# Substitutions in a minibinder directed at mitochondrial zinc maintenance protein 1

The target is mitochondrial zinc maintenance protein 1 from *Penicillium*.

Target sequence: MKFLASSSNLLFRYTSESVIPPVAQRYLGSPVHPIRPKIAYMYQHRDPNILWWRVSVSHLNQFNRTIRSWCARRARIAFQEALRRQGYDKLGRPICPPSLMEKQALLGSFDITIRPSCVHQSFEAVQKDADFLLQGILKQRERRAERAKYKGRPS

Starting binder sequence: DEDKEYDKAMAKLIAFMKAQGLSDKQQEEHLETFDDWMNEFGPGMGMSVDEIKEMTLEYIKASLQ

Predicted structure:
């Protein structure tokens, strides 16, 4: 089950399944790589009850490393704040008091792809996009869950 | 404060690589690796900047063998 939302600056992809990122898959597929045992250990002991998320700079190869790193940092901050504004901590766990409201953790895998226009944007513009895109994905997810409920009922 | 931790990690990585006599190109390649790890699985699975720096140091040390 996959969800997509985009703006001129960012592309968000979400799936409810746990996904091992491409960089980690490269290390796990390289039997002689010196870091492979550590990467394998990390994924073997991964907490299955948190949101796993990554930032991709694959669309920014025309820029130097310092610019890519700066864009990635801004995107990480904006995404974590967007999560908080939706009632989640940085790992998708509910922040709200459990006694007042039953809120399920946001689980699975989230991919934040940074588009080239992001280089020229203020932090506030990047934050606004992150907030809007996350909200859109959560609404899409809610709508699909509602449709699944009705599919099993007599009409 | 991720900015301060990132800057400290970068400074330590660069100092180590300079002490080992790595070229500017070799240093840049390892810094690229560090940034890839920061993006791909560090913060998004709860790892600290310092943990990712230590992984990078281990990789650099292994590459010198």

All structures and outcomes described here are computed predictions, and none has been checked by experiment.

## 1. Candidate M45F

M45F, in the binder loop between helices 2 and 3, comes out ahead of the starting design in the prediction. Met45 lies against target Met42 and Trp52, whereas Phe45 rests on target Met42, Tyr43 and Arg46, and binder Gly44 gains a backbone hydrogen bond to that arginine. The rigid ring may seat the loop better on this surface. This candidate becomes the working design.

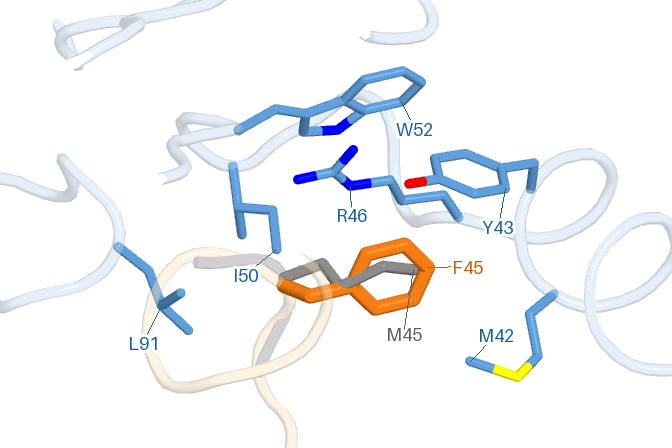
M45F beside target Met42, Tyr43, Arg46 and Trp52, with the old side chain gray, the new one orange and target residues blue. In every panel, a dashed line is a polar contact in that particular model; a bond that most other predictions lack is treated as absent in the text.

## 2. Candidate D3N

With D3N in helix 1, predicted binding is improved. Asp3 forms a salt bridge with target Arg73, while the neutral Asn3 only grazes Arg73 and Ile77 in this model. Losing an ion pair does not readily explain a gain, but D3N is carried forward.

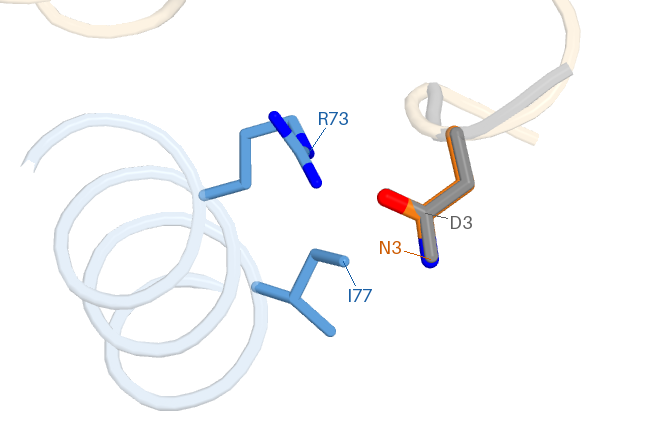
D3N with target Arg73 and Ile77.

## 3. Candidate W37F

W37F in helix 2 leaves predicted binding essentially unchanged. Trp37 hydrogen-bonds to target Tyr27 and touches target Ile35 and Ile39. Phenylalanine lacks the indole NH and simply leans on Tyr27, suggesting that the hydrogen bond is dispensable. The working design keeps Trp37.

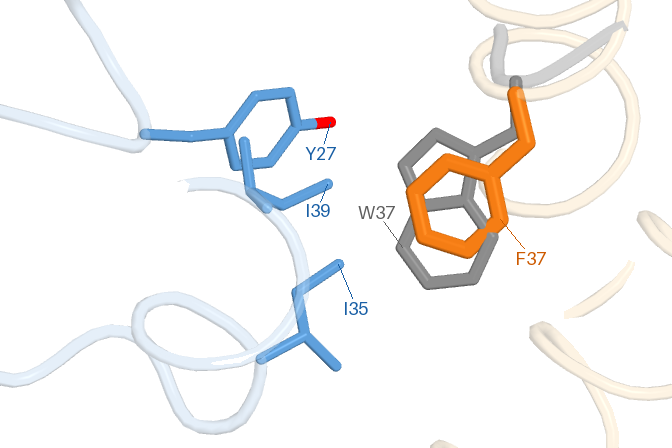
W37F with target Tyr27, Ile35 and Ile39.

## 4. Candidate F41D/M55A

F41D/M55A, in helices 2 and 3, is far inferior by the score and is discarded. Phe41 covers target Ile39, Met42 and Tyr43, but Asp41 reaches only Tyr43, with which it forms a hydrogen bond. Ala55 still touches target Met42, as Met55 does. Replacing a ring with a charge on a hydrophobic patch is a plausible cause, although the two substitutions are not tested separately.

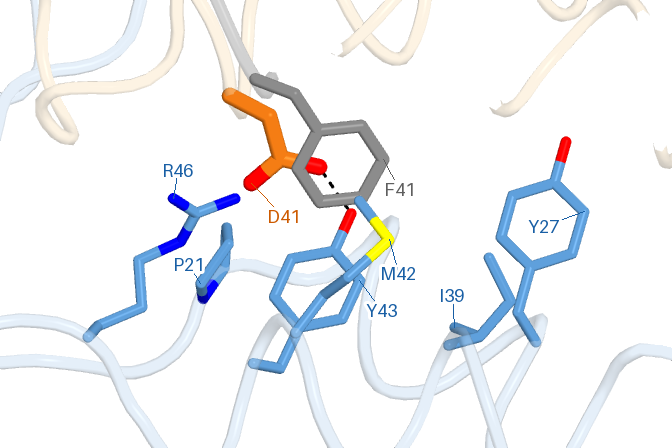
F41D with target Ile39, Met42, Tyr43 and nearby residues.

## 5. Candidate L31A

The helix 2 substitution L31A is computed to be about neutral. Both leucine and alanine contact target Arg65, so the larger side chain apparently adds little. Leu31 stays in place.

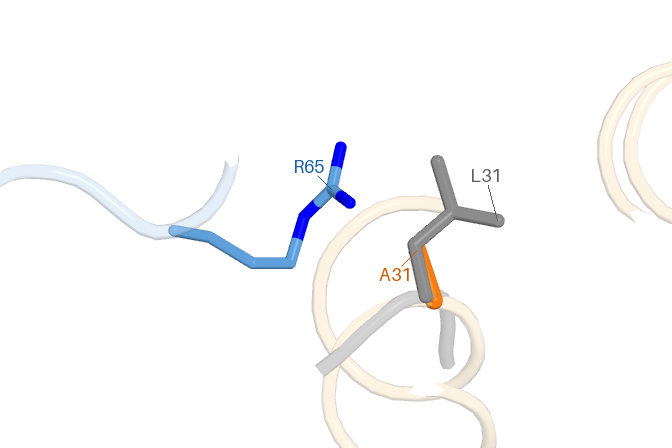
L31A beside target Arg65.

## 6. Candidate M47Q/I52V

M47Q/I52V is superior by the score and becomes the working design. In the loop, Met47 lies against target Met42, which the more polar Gln47 hardly reaches. Position 52, in helix 3, has no persistent target contact as either isoleucine or valine. Binder Tyr59 gains contact with target Pro34, perhaps reflecting a small adjustment of that helix, but neither substitution can be credited alone.

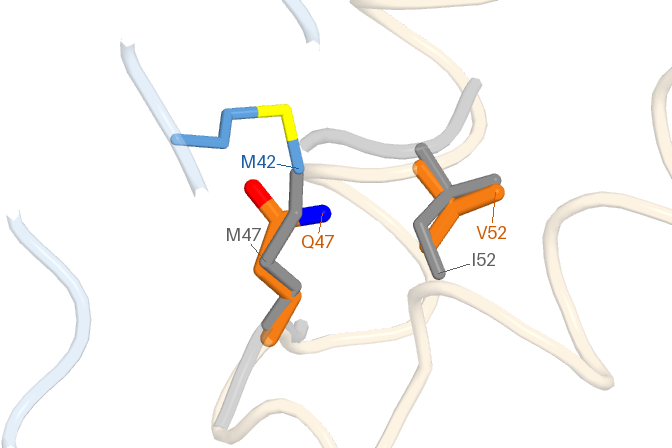
M47Q/I52V with target Met42.

## 7. Candidate D35Q/E40D

Predicted binding is about the same with D35Q/E40D, both in helix 2. Gln35 gives up the salt bridge between Asp35 and target Arg65, but still touches that residue and hydrogen-bonds to target Ser69. The shorter Asp40 preserves the ion pair between Glu40 and target Arg54 and adds a hydrogen bond to target Tyr27. Losses and gains may offset each other, and the pair is not adopted.

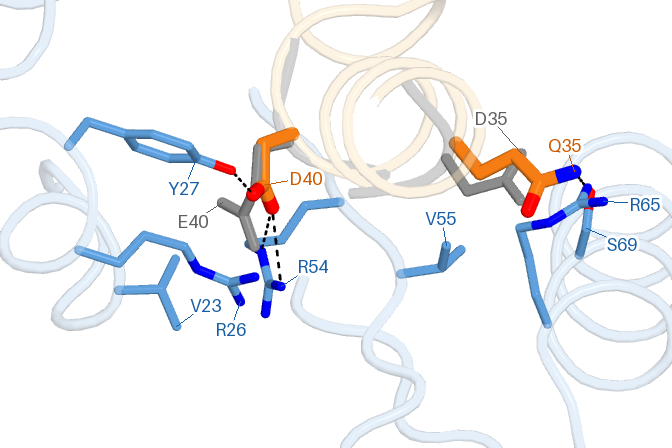
D35Q/E40D with target Tyr27, Arg54, Arg65 and Ser69.

## 8. Candidate P43V

P43V, in the loop, comes out behind in the prediction. Valine meets the same target residues as proline, Trp53 and Arg76, so local contacts do not explain the loss. Elsewhere, hydrogen bonds from binder Asn3 to target Arg73 and from binder Trp37 to target Tyr27 disappear. Proline restricts the backbone and may hold the loop in a suitable shape; it is retained.

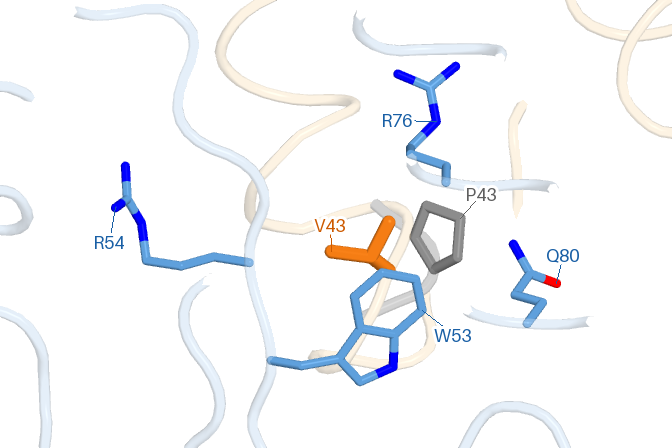
P43V with target Trp53 and Arg76.

## 9. Candidate L31E

L31E in helix 2 is level with the working design by the score and is not taken up. Glu31 keeps the leucine's contact with target Arg65 and adds a salt bridge, while binder Glu28 loses its packing against that arginine. With binder Glu28 and Asp35 already pairing with Arg65, another carboxylate may be redundant.

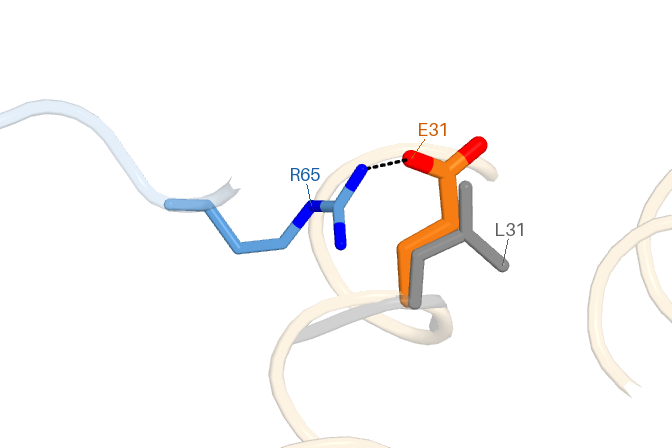
L31E beside target Arg65.

## 10. Candidate E58Q

E58Q in helix 3 makes no appreciable difference to predicted binding. The salt bridge from Glu58 to target Lys38 gives way to a marginal contact from glutamine. This ion pair seems to contribute little, as is common where water competes for the charges. Glu58 remains.

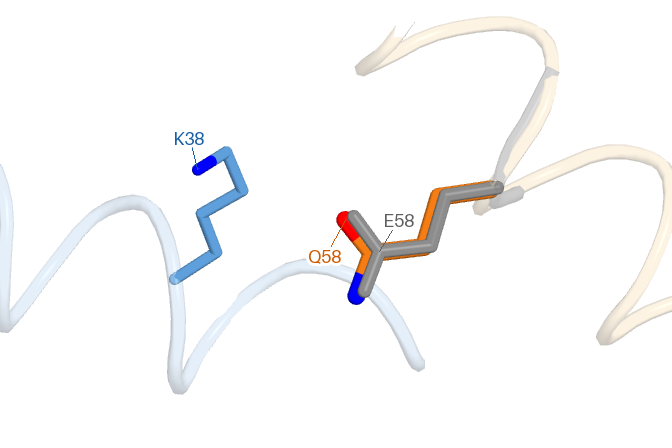
E58Q beside target Lys38.

## 11. Candidate G46F

The loop substitution G46F is computed to be unfavorable and is set aside. Gly46 only brushes target Leu91, whereas Phe46 settles against target Met42. However, binder Gly44 loses its backbone hydrogen bonds to target Arg46 and Trp53, and binder Pro43 separates from target Arg76. The bulky residue probably distorts a loop conformation that glycine permits.

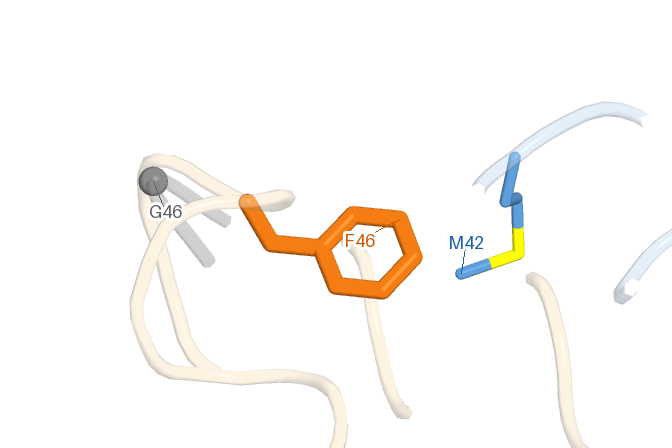
G46F with target Met42, the old binder superimposed on the new pose.

## 12. Candidate P43M

Predicted binding is reduced by P43M. Methionine keeps this loop position against target Trp53 but exchanges target Arg76 for Gln80. Since valine also does poorly while retaining both original partners, the common cause is more likely the loss of proline's backbone constraint. The working design again keeps Pro43.

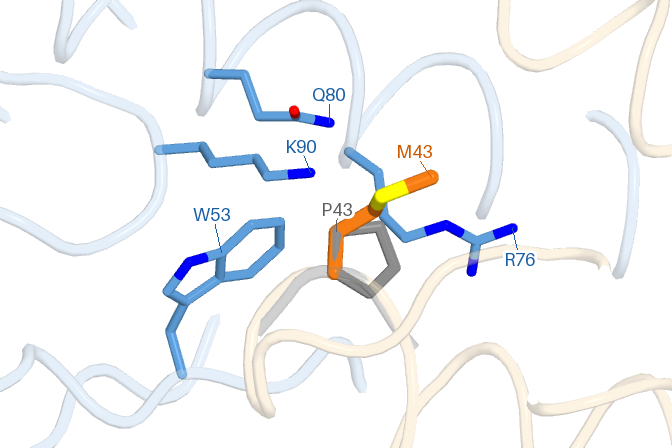
P43M with target Trp53, Arg76 and Gln80.

## 13. Candidate N39D/F45L

N39D/F45L comes out roughly even in the prediction and is not carried forward. In helix 2, Asp39 preserves the backbone hydrogen bond to target Val55 and turns the asparagine's hydrogen bond with target Arg76 into a salt bridge. In the loop, Leu45 trades target Met42 for Trp52, stays against Tyr43 and Arg46, and hydrogen-bonds to the latter through its backbone. Leucine may substitute adequately for phenylalanine, though Asp39 could be masking a cost.

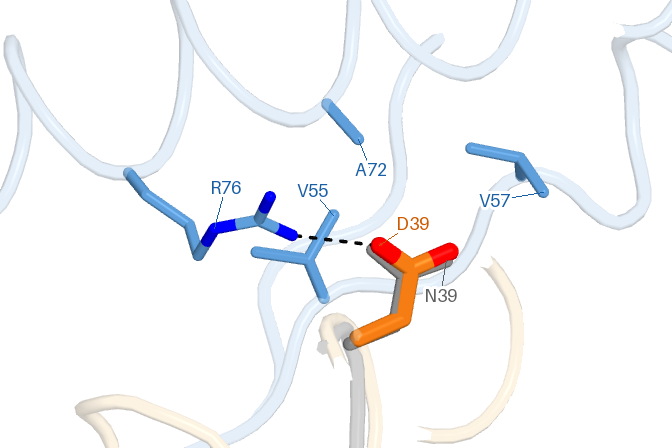
N39D with target Val55, Val57, Ala72 and Arg76.

## 14. Candidate G42L/F45M

Two loop substitutions, G42L/F45M, greatly reduce predicted binding, and neither is kept. Gly42 has no lasting target contact, while Leu42 touches target Arg76. Met45 meets the same target residues as Phe45, and binder Glu58 loses its salt bridge to target Lys38. Returning to methionine reverses an earlier gain, and removing glycine may also strain the loop, but their shares cannot be separated.

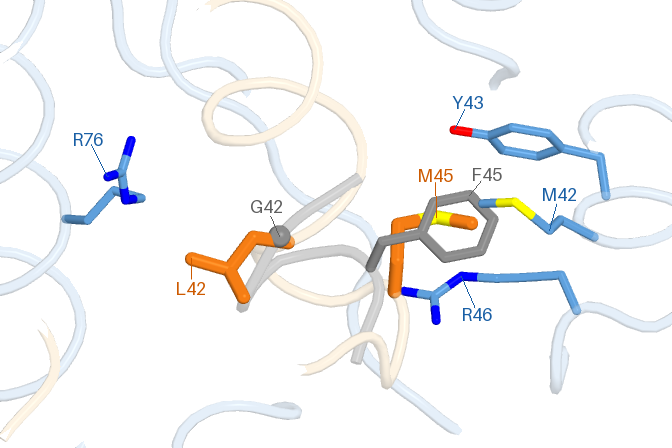
G42L/F45M with target Met42, Tyr43, Arg46 and Arg76.

## 15. Candidate E2D/M38L

E2D/M38L, in helices 1 and 2, is comparable to the working design by the score. Asp2 still touches target Ile77 but lacks the salt bridge from Glu2 to target Arg76. Leu38 makes only glancing contact with that arginine, against which Met38 rests. These side-chain contacts with Arg76 appear expendable, but the pair offers no advantage and is dropped.

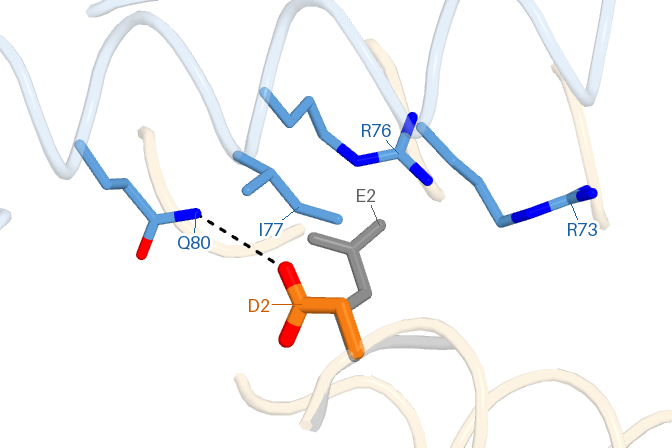
E2D with target Arg73, Arg76, Ile77 and Gln80.

## 16. Candidate Y6F

Y6F in helix 1 is computed to have little net effect. Removing the hydroxyl eliminates a hydrogen bond to target Ser69, while the ring stays against target Arg73. Binder Asp7 gains a salt bridge to Arg73, which may compensate. Tyr6 is retained.

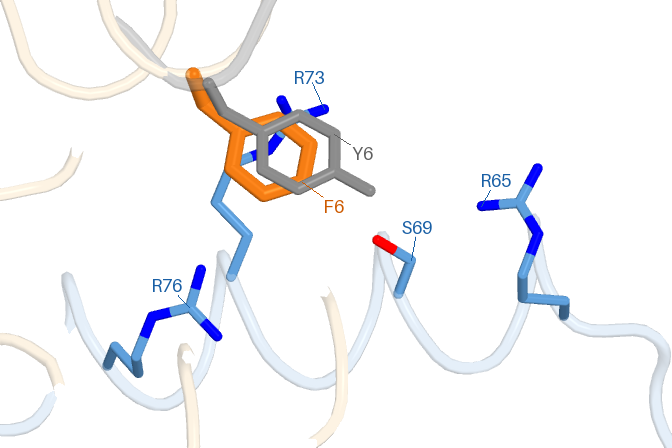
Y6F with target Arg65, Ser69, Arg73 and Arg76.

## 17. Candidate N3H/E28I

N3H/E28I, in helices 1 and 2, falls far behind in the prediction and is discarded. Asn3 hydrogen-bonds to target Arg73 in the working design, whereas His3 merely skims target Trp70. Glu28 lies along target Arg65 and forms a salt bridge with it, but Ile28 finds no consistent partner. The binder also shifts on the target. These polar contacts may help position it, although the effect cannot be assigned to either substitution.

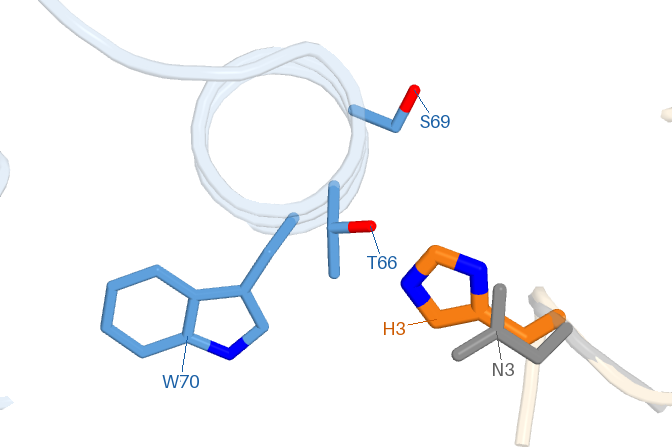
N3H with target Thr66, Ser69 and Trp70, the old binder superimposed on the new pose.

## The final design and what the target favors

The best design overall is D3N/M45F/M47Q/I52V. It is far superior to the starting design by the score, and its interface is predicted with confidence.

Final binder sequence: DENKEYDKAMAKLIAFMKAQGLSDKQQEEHLETFDDWMNEFGPGFGQSVDEVKEMTLEYIKASLQ

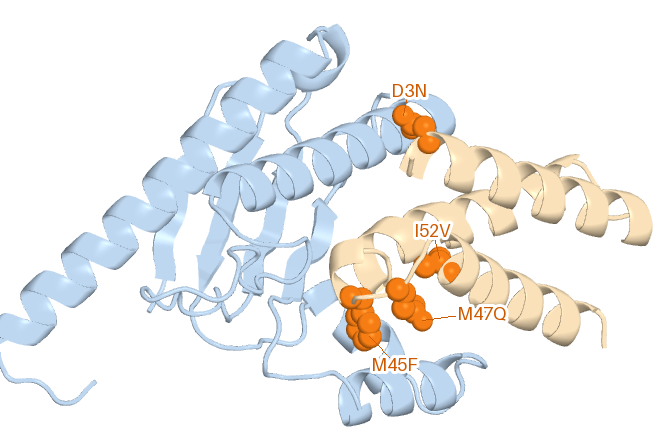
The whole final complex, with the target pale blue, the binder pale orange and side chains that differ from the start shown as orange spheres.

The predictions favor an interface centered on the end of binder helix 2 and the following loop. Large hydrophobic side chains suit binder positions 41 and 45, over the target surface formed by Ile39, Met42, Tyr43 and Arg46. Phenylalanine serves at both, outperforming methionine at 45, where leucine may also do. Binder Pro43 and Gly46, and possibly Gly42, appear to preserve the loop shape, with the backbones of binder Asn39 and Gly44 hydrogen-bonded to target Val55 and Trp53, respectively.

Toward the target's arginines, the predictions favor polar partners without rewarding every salt bridge. Binder Glu28, Glu32, Asp35 and Glu40 pair with target Arg65, Arg68 and Arg54, yet neutral asparagine is preferred to aspartate at binder position 3. Binder Gln47 and Val52 are favored as a pair, while positions 6, 31, 37 and 58 tolerate the changes tried.

On this computed evidence, a design should avoid replacing binder Pro43 or adding bulk at position 46. The largest predicted losses come from F41D/M55A, G42L/F45M and N3H/E28I. Although these are tested only as pairs, they argue for caution in placing charge on the hydrophobic patch, crowding the loop or removing the polar contacts with target Arg65 and Arg73 together.